Mutating a minibinder against a thioredoxin domain-containing protein

The target is a thioredoxin domain-containing protein from Bacteria candidate phyla.

Target sequence: MITIGDKASDFALQGYVGDEIKTFKLQNYKNKWVVLFFYPTDFSDLCSTEIAALTDAREEIKKTGAELFAISVDSIHSHRAWAKELGDLYFPLLSDFHKRTAHQYGVLNEEAGNANRATFVVDPEGTIRWINISSSGTGRSIMELLRSLSALQTNRSCPANWRPGEATL

Starting binder: DIYELADIIEDEVYPALKEFFKSRGKDVSEREVVILLNKILDKIMKPIREVEKTKEFKEIYDN

Predicted structure:
Amino acid sequence: MITIGDKASDFALQGYVGDEIKTFKLQNYKNKWVVLFFYPTDFSDLCSTEIAALTDAREEIKKTGAELFAISVDSIHSHRAWAKELGDLYFPLLSDFHKRTAHQYGVLNEEAGNANRATFVVDPEGTIRWINISSSGTGRSIMELLRSLSALQTNRSCPANWRPGEATL
Amino acid sequence: DIYELADIIEDEVYPALKEFFKSRGKDVSEREVVILLNKILDKIMKPIREVEKTKEFKEIYDN
């Protein structure tokens, strides 16, 4: 099972952003921090709140320099339709309709046939540094994602409840 | 590989769903069409992967 310290499995997925469909390969983002934001289903009310929270955090995420990809098993055509309903997104929705990527990352819910709410932070060397997986009914805290990403980027020991700008150990 | 076939199927099914409803006088939104597309793709991916394992497929594709 893929975990902290492992190399993130590569993928080549179609994604929708900026009125375009194009292929995104994880290997093209080496030398960058990458956030892989798996979610269960397009058009879900709960998933919509999470995408809205990611959108609201645009400037904070931009300051980290990280690339953000939201991934579900829905068709690329579904991503396009959903993105238009949500308004323009600054990050791609990636289509894993083959389910291979969710399976490789160990986040495919086999019974439901979709991805769990799972977030992976990958460092510029391609190493998984942080994982958050929650049960189906709990939307994720984007504030905690940002805090953890910022802490990892210091490459120092950050004490409990550390916030960006505070002293490290 | 079989995932190339799955990609072809996705791109054929999407417009076919739209034409199916249009030809029957049904007004459908993009959201309604893609929700059905997602359900169809979810059901067919396992059978498609199983076809790749068949002797018949391998005799054609591997030779």

Every structure and binding outcome described here was computed, not measured.

Step 1 made Tyr3Phe/Glu10Ile/Asp42Asn in the starting binder. On its first helix, Tyr3 lay against target His98 and Arg100, while Glu10 hydrogen-bonded to target Ser75 and the Ile76 backbone and touched His77 and Phe97. On the second helix, Asp42 formed a salt bridge with target Lys99. With these mutations, the complex was predicted to be less stable. The binder could not be placed reliably, perhaps because polar contacts had been removed, though no single mutation could be blamed.

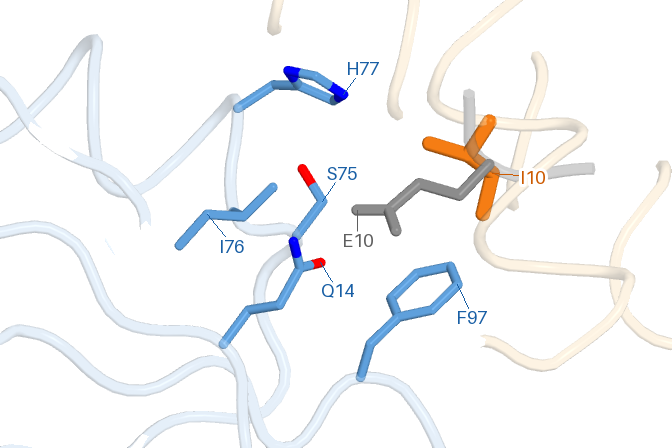
Glu10Ile near target Ser75, Ile76, His77 and Phe97, with the old side chain gray, the new one orange and target residues blue. Only one of the repeated predictions is pictured each time, with dashes for its possible hydrogen bonds; a bond that most other predictions lack is treated as absent in the text.

Step 2 tried Glu10Asp/Val34Glu, shortening Glu10 and replacing a second-helix valine nestled among target Phe43, His77, Ser78 and Ala81. Relative to the starting design, still the current lead, the pair greatly weakened the predicted association. No dependable binding mode emerged. Aspartate may have fallen short of Glu10's partners, or glutamate may have put a charge in a snug, partly nonpolar site.

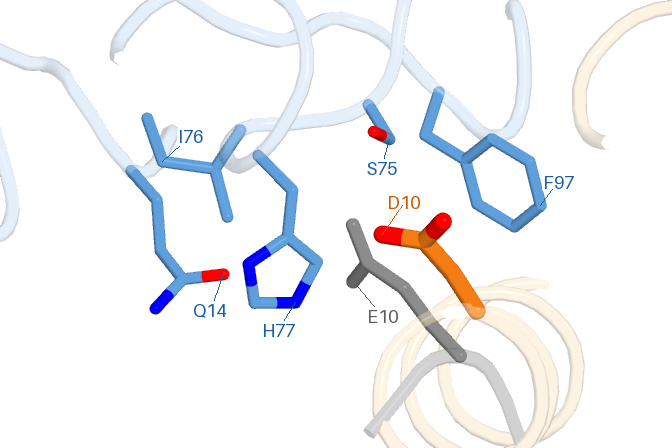
Glu10Asp beside target Ser75, Ile76, His77 and Phe97.

Step 3 was Tyr14Phe alone, at a first-helix residue that rested against target His77. Against the current lead, this was predicted to make a much poorer binder. Its position on the target became uncertain. Since phenylalanine keeps the ring and lacks only the hydroxyl, that group seemed to matter, although the His77 contact did not explain why.

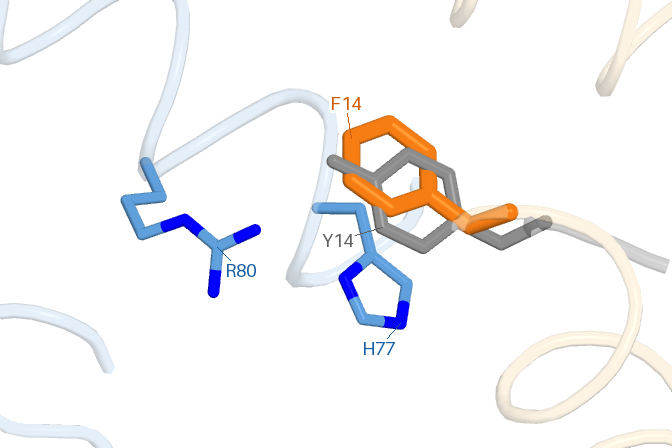
Tyr14Phe with target His77 and Arg80.

Step 4 isolated Asp42Asn, at the binder's salt bridge to target Lys99. With asparagine there, the modelled complex was far less stable and had no well-defined arrangement. Asparagine is about the size of aspartate but neutral, so the lost charge was the likely cause. Oddly, the same mutation had fared less badly within step 1, a warning against simply adding effects together.

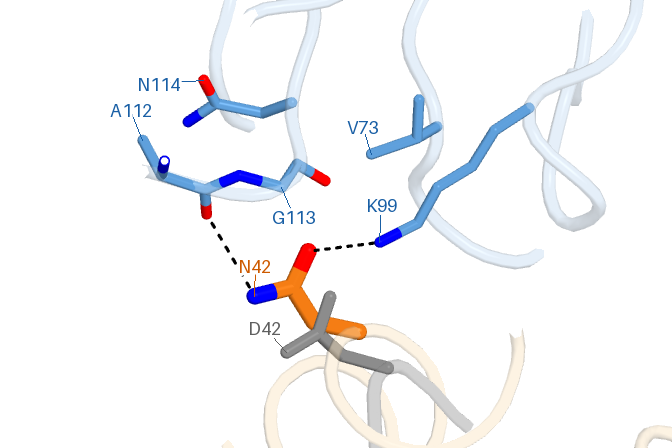
Asp42Asn near target Lys99, Gly113 and Asn114.

Step 5 introduced Phe57Tyr on the binder's third helix, where phenylalanine had no lasting contact with the target. The mutation strengthened the predicted association and became part of the current lead. Tyrosine made no steady contact either, so the interface offered no explanation; an effect on the binder's own fold was possible.

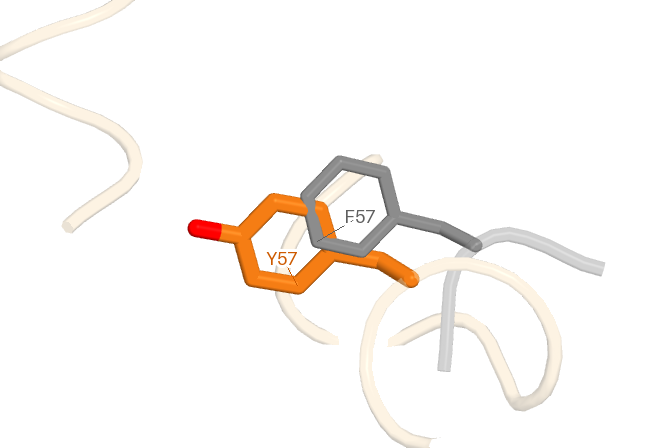
Phe57Tyr, with no target residue close enough to show.

Step 6 combined Leu37Gln/Arg49Glu on the second helix. Leu37 sat against target Ser75 and His77, and in the current lead Arg49 hydrogen-bonded to the backbone of target His98. The result was expected to be a much poorer binder, and it could not be docked with confidence. Glutamine may have spoiled a nonpolar fit, while glutamate could not donate a hydrogen bond as arginine had.

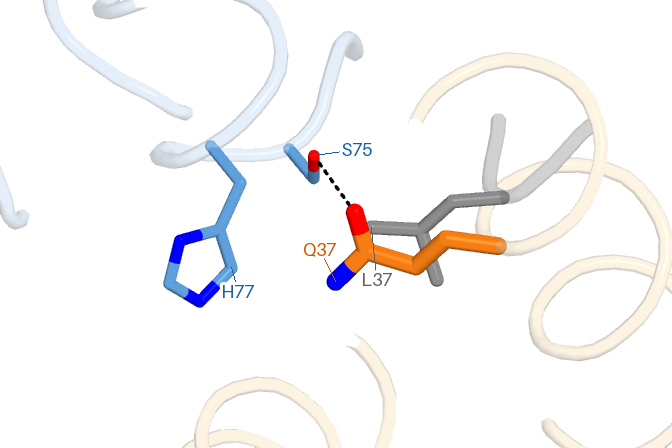
Leu37Gln next to target Ser75 and His77.

Step 7 tested Arg31Met. This second-helix arginine leaned on target Phe43 and formed a salt bridge with Glu85. Once the binder carried methionine, the complex was computed to be far less stable. No reliable placement was found. Methionine offers a long nonpolar chain but no charge, which suggested that covering Phe43 was not enough without pairing with Glu85.

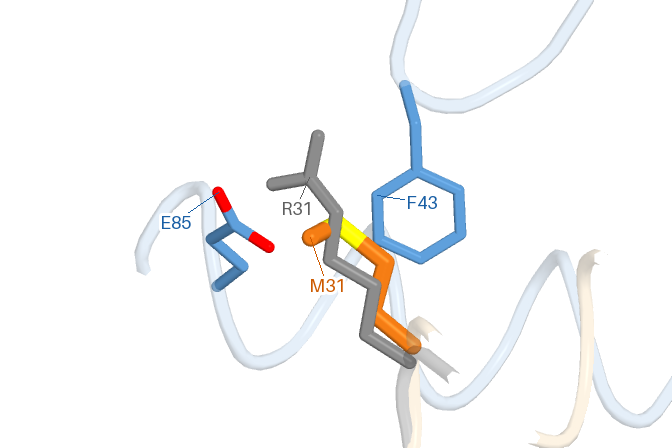
Arg31Met with target Phe43 and Glu85.

Step 8 made Val34Thr/Pro47Val, both on the second helix. Val34 touched target Phe43, His77, Ser78 and Ala81, whereas Pro47 had no steady partner. Relative to the current lead, the modelled association was stronger, and both mutations were kept.

Thr34 retained only His77 and Ser78, and Val47 stayed clear of the target. Binder Asn38 gained a hydrogen bond to target Ser75, while binder Glu10 and Asp11 lost theirs to Ser75 and His77, respectively. These shifts did not obviously explain the gain. Threonine preserves valine's compact, branched shape, and removing proline may have steadied the helix, but neither was tested alone.

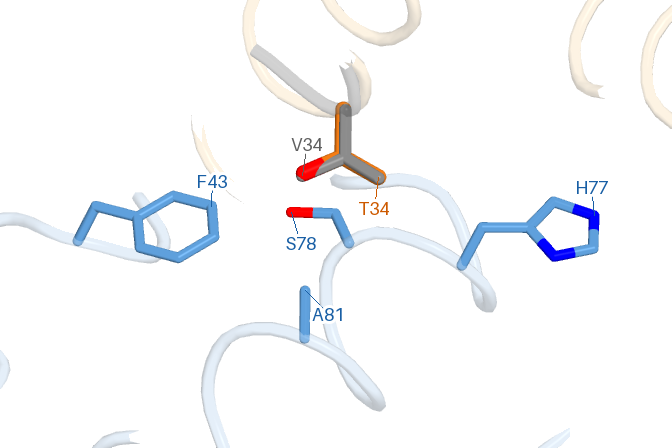
Val34Thr among target Phe43, His77, Ser78 and Ala81.

Step 9 brought in Ala6Pro/Glu10Lys/Ile35Val. Ala6, on the first helix, touched target Phe97. Glu10 bonded to the target's Ile76 backbone and lay against His77 and Phe97, and Ile35, on the second helix, met target Phe43. The prediction was a far poorer binder, with no trustworthy orientation. Proline could have distorted the helix, lysine could not accept Glu10's hydrogen bond, and valine offered Phe43 less surface; any of these might have contributed.

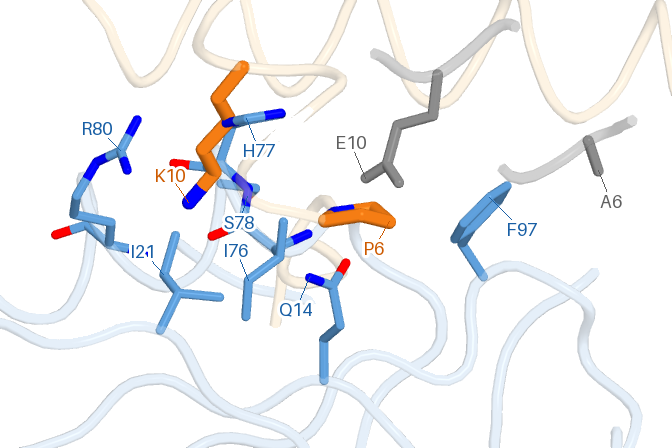
Glu10Lys and Ala6Pro laid onto the earlier design's pose, near target Ile76, His77 and Phe97.

Step 10 tried Asp7Thr/Tyr14Phe/Asn38Phe. On the first helix, Asp7 hydrogen-bonded to target His98 and Tyr14 rested on His77. Asn38, midway along the second helix, hydrogen-bonded to target Asp74, Ser75 and Ser78, as well as the Ser75 backbone. With all three mutations, the predicted complex was much less stable and its geometry uncertain. Phenylalanine could not replace Asn38's hydrogen bonds, but Tyr14Phe had already been costly alone, so the causes could not be separated.

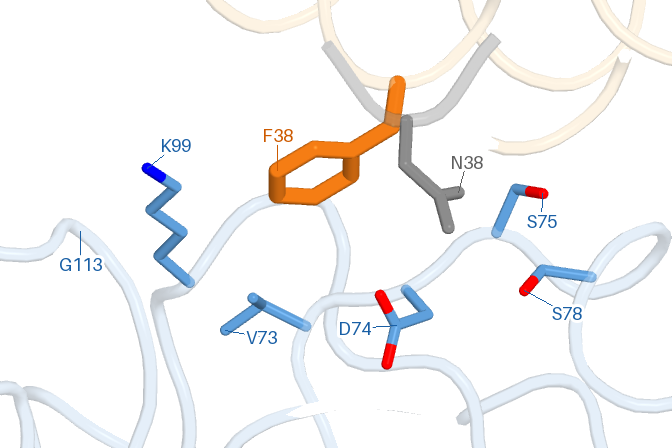
Asn38Phe laid onto the earlier design's pose, near target Asp74, Ser75 and Ser78.

Step 11 changed only that asparagine, with Asn38Arg, amid its bonds to target Asp74, Ser75 and Ser78. This sharply weakened the computed association, leaving no convincing binding mode. Arginine might have paired with Asp74, but it was probably too long for the site. Its side chain also only donates hydrogen bonds, whereas asparagine's small amide both donates and accepts.

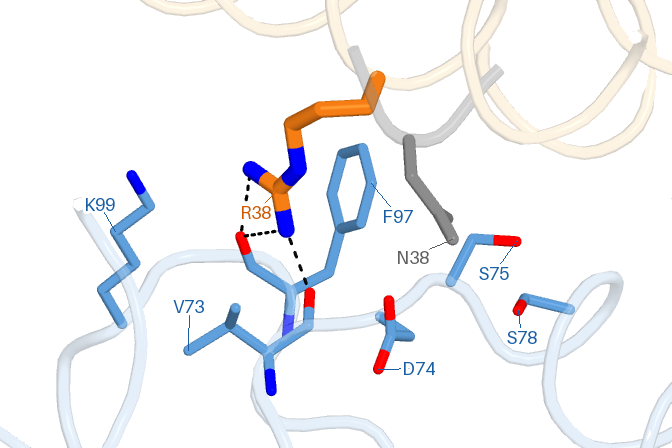
Asn38Arg beside target Asp74, Ser75, Ser78 and Lys99.

Step 12 paired Ala16Gly/Arg49His. Ala16, on the first helix, had no regular target contact, and Arg49 bonded to the backbone of target His98. Against the current lead, this was predicted to give a better binder, and both mutations were carried forward. Neither new residue touched the target steadily. Binder Glu10 regained its hydrogen bond to target Ser75, while Asn38 lost the one gained in step 8. The contacts left the gain unexplained, but Arg49's bond appeared dispensable, making Leu37Gln the likelier problem in step 6.

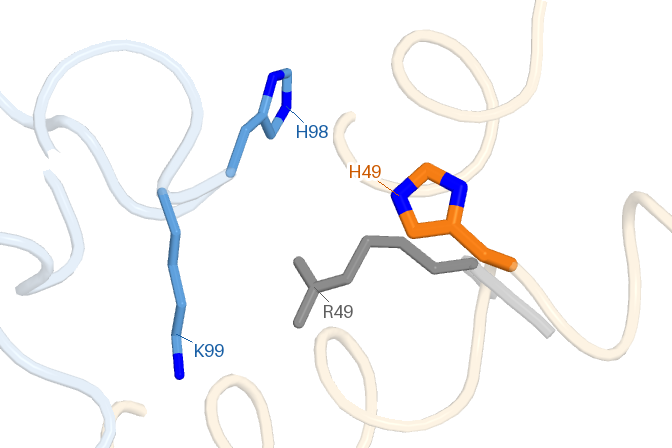
Arg49His near target His98 and Lys99.

Step 13 was Leu41Val, at a second-helix leucine lying against target Phe97. With valine in place, the complex was expected to be far less stable. Val41 still reached Phe97, but binder Glu10 lost both its bond to the target's Ile76 backbone and its contact with His77. The shorter side chain may have let the binder settle differently, disturbing the neighboring helix's hold on the target.

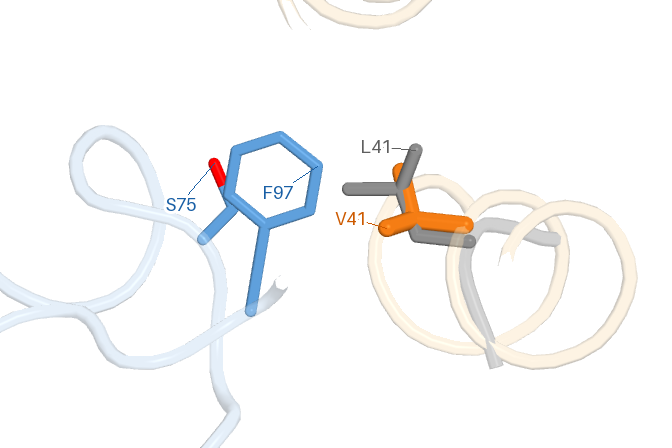
Leu41Val with target Ser75 and Phe97.

Step 14 made Tyr14Gln/Leu41Met, replacing the binder residues that rested on target His77 and Phe97, respectively. Relative to the current lead, the predicted association was much weaker, and the binder had no clear placement. Glutamine removed the aromatic ring, and flexible methionine may have fitted less well than leucine, though their separate effects remained unknown.

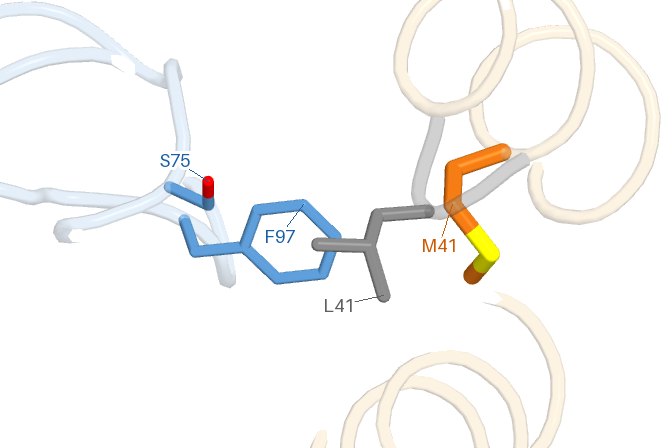
Leu41Met near target Ser75 and Phe97.

Step 15 introduced Arg24Lys/Val33Ile, on the first and second helices, where neither original residue held a steady target contact. The pair was modelled as giving a poorer binder. The new residues also stayed off the target, yet binder Glu10 lost its hydrogen bonds to target Ser75 and the Ile76 backbone, while Asn38 gained one to Ser75. As in step 13, a loosened Glu10 accompanied the decline, here presumably through an indirect shift.

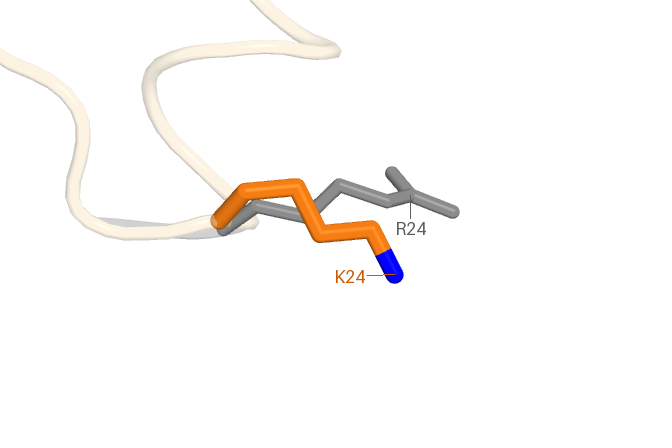
Arg24Lys, with no target residue near enough to draw.

Step 16 tested Arg31Glu/Asn38Asp. Arg31 touched target Phe43 and paired with Glu85, and Asn38 bonded to target Asp74, Ser78 and the Ser75 backbone. With both mutations, the computed complex was far less stable and could not be modelled with confidence. Each placed a negative charge near an acidic target residue, Glu85 or Asp74, so repulsion was plausible at either site.

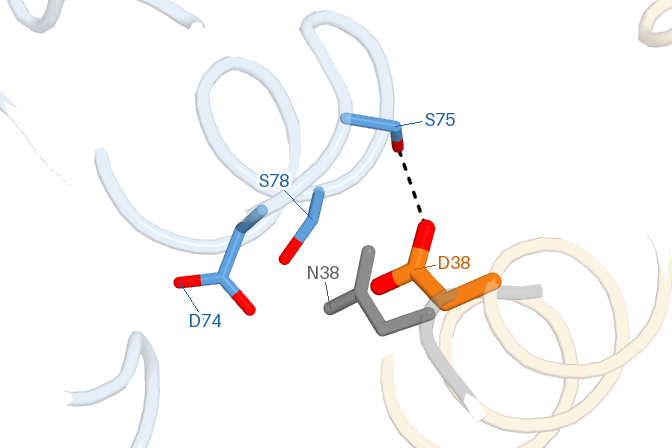
Asn38Asp facing target Asp74, Ser75 and Ser78.

Step 17 combined Pro15Glu/Arg24Lys/Glu50Lys, the first two on the first helix and the other on the second. None of the old residues contacted the target consistently. Relative to the current lead, the set strengthened the predicted association and was kept.

The new residues made no steady contacts themselves. However, binder Glu10 now also nestled against target Ser75, Asp11 recovered its hydrogen bond to His77, and His49 bonded to the His98 backbone, while a backbone hydrogen bond between binder Tyr3 and target His98 disappeared. Replacing proline may have regularized the first helix, but no mutation could be credited alone. Arg24Lys, having now appeared in both a gain and a loss, had no clear effect of its own.

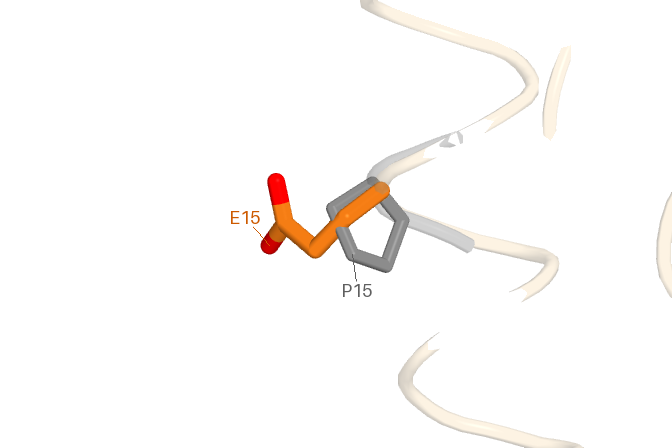
Pro15Glu, with no target residue within drawing range.

That design was the best overall, with a confidently modelled interface and far better predicted binding than the start. It carried Pro15Glu/Ala16Gly/Arg24Lys/Val34Thr/Pro47Val/Arg49His/Glu50Lys/Phe57Tyr. Its Tyr14 also hydrogen-bonded to target Arg80, a possible clue to the hydroxyl's importance in step 3.

Final binder: DIYELADIIEDEVYEGLKEFFKSKGKDVSEREVTILLNKILDKIMKVIHKVEKTKEYKEIYDN

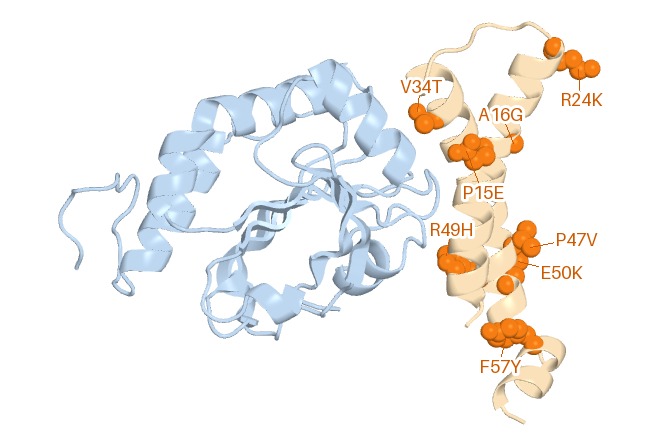
The whole final complex, with the target pale blue, the binder pale orange and side chains that differ from the start as orange spheres.

For this target, the predictions favored a binder whose first two helices covered the stretch from Asp74 to Arg80 and the loop from Phe97 to Lys99. Single mutations gave the firmest evidence, supporting binder Arg31 for a positive charge at target Glu85, Asp42 for a negative charge at Lys99, Asn38 for a small neutral amide among Asp74, Ser75 and Ser78, Tyr14 for a hydroxyl-bearing ring by His77 and Arg80, and Leu41 for a sufficiently large nonpolar side chain at Phe97. Combined mutations suggested, less firmly, keeping Glu10's reach to target Ser75 and Ile76, a nonpolar Leu37 against His77, and a compact, uncharged residue at binder position 34.

The predictions disfavored neutralizing or reversing the salt-bridge charges, putting bulk or charge at position 38, and shortening Leu41. Gains came mostly from mutations outside the main contacts, twice in sets that removed a helical proline, so the favored approach was to preserve those contacts and adjust the helices supporting them.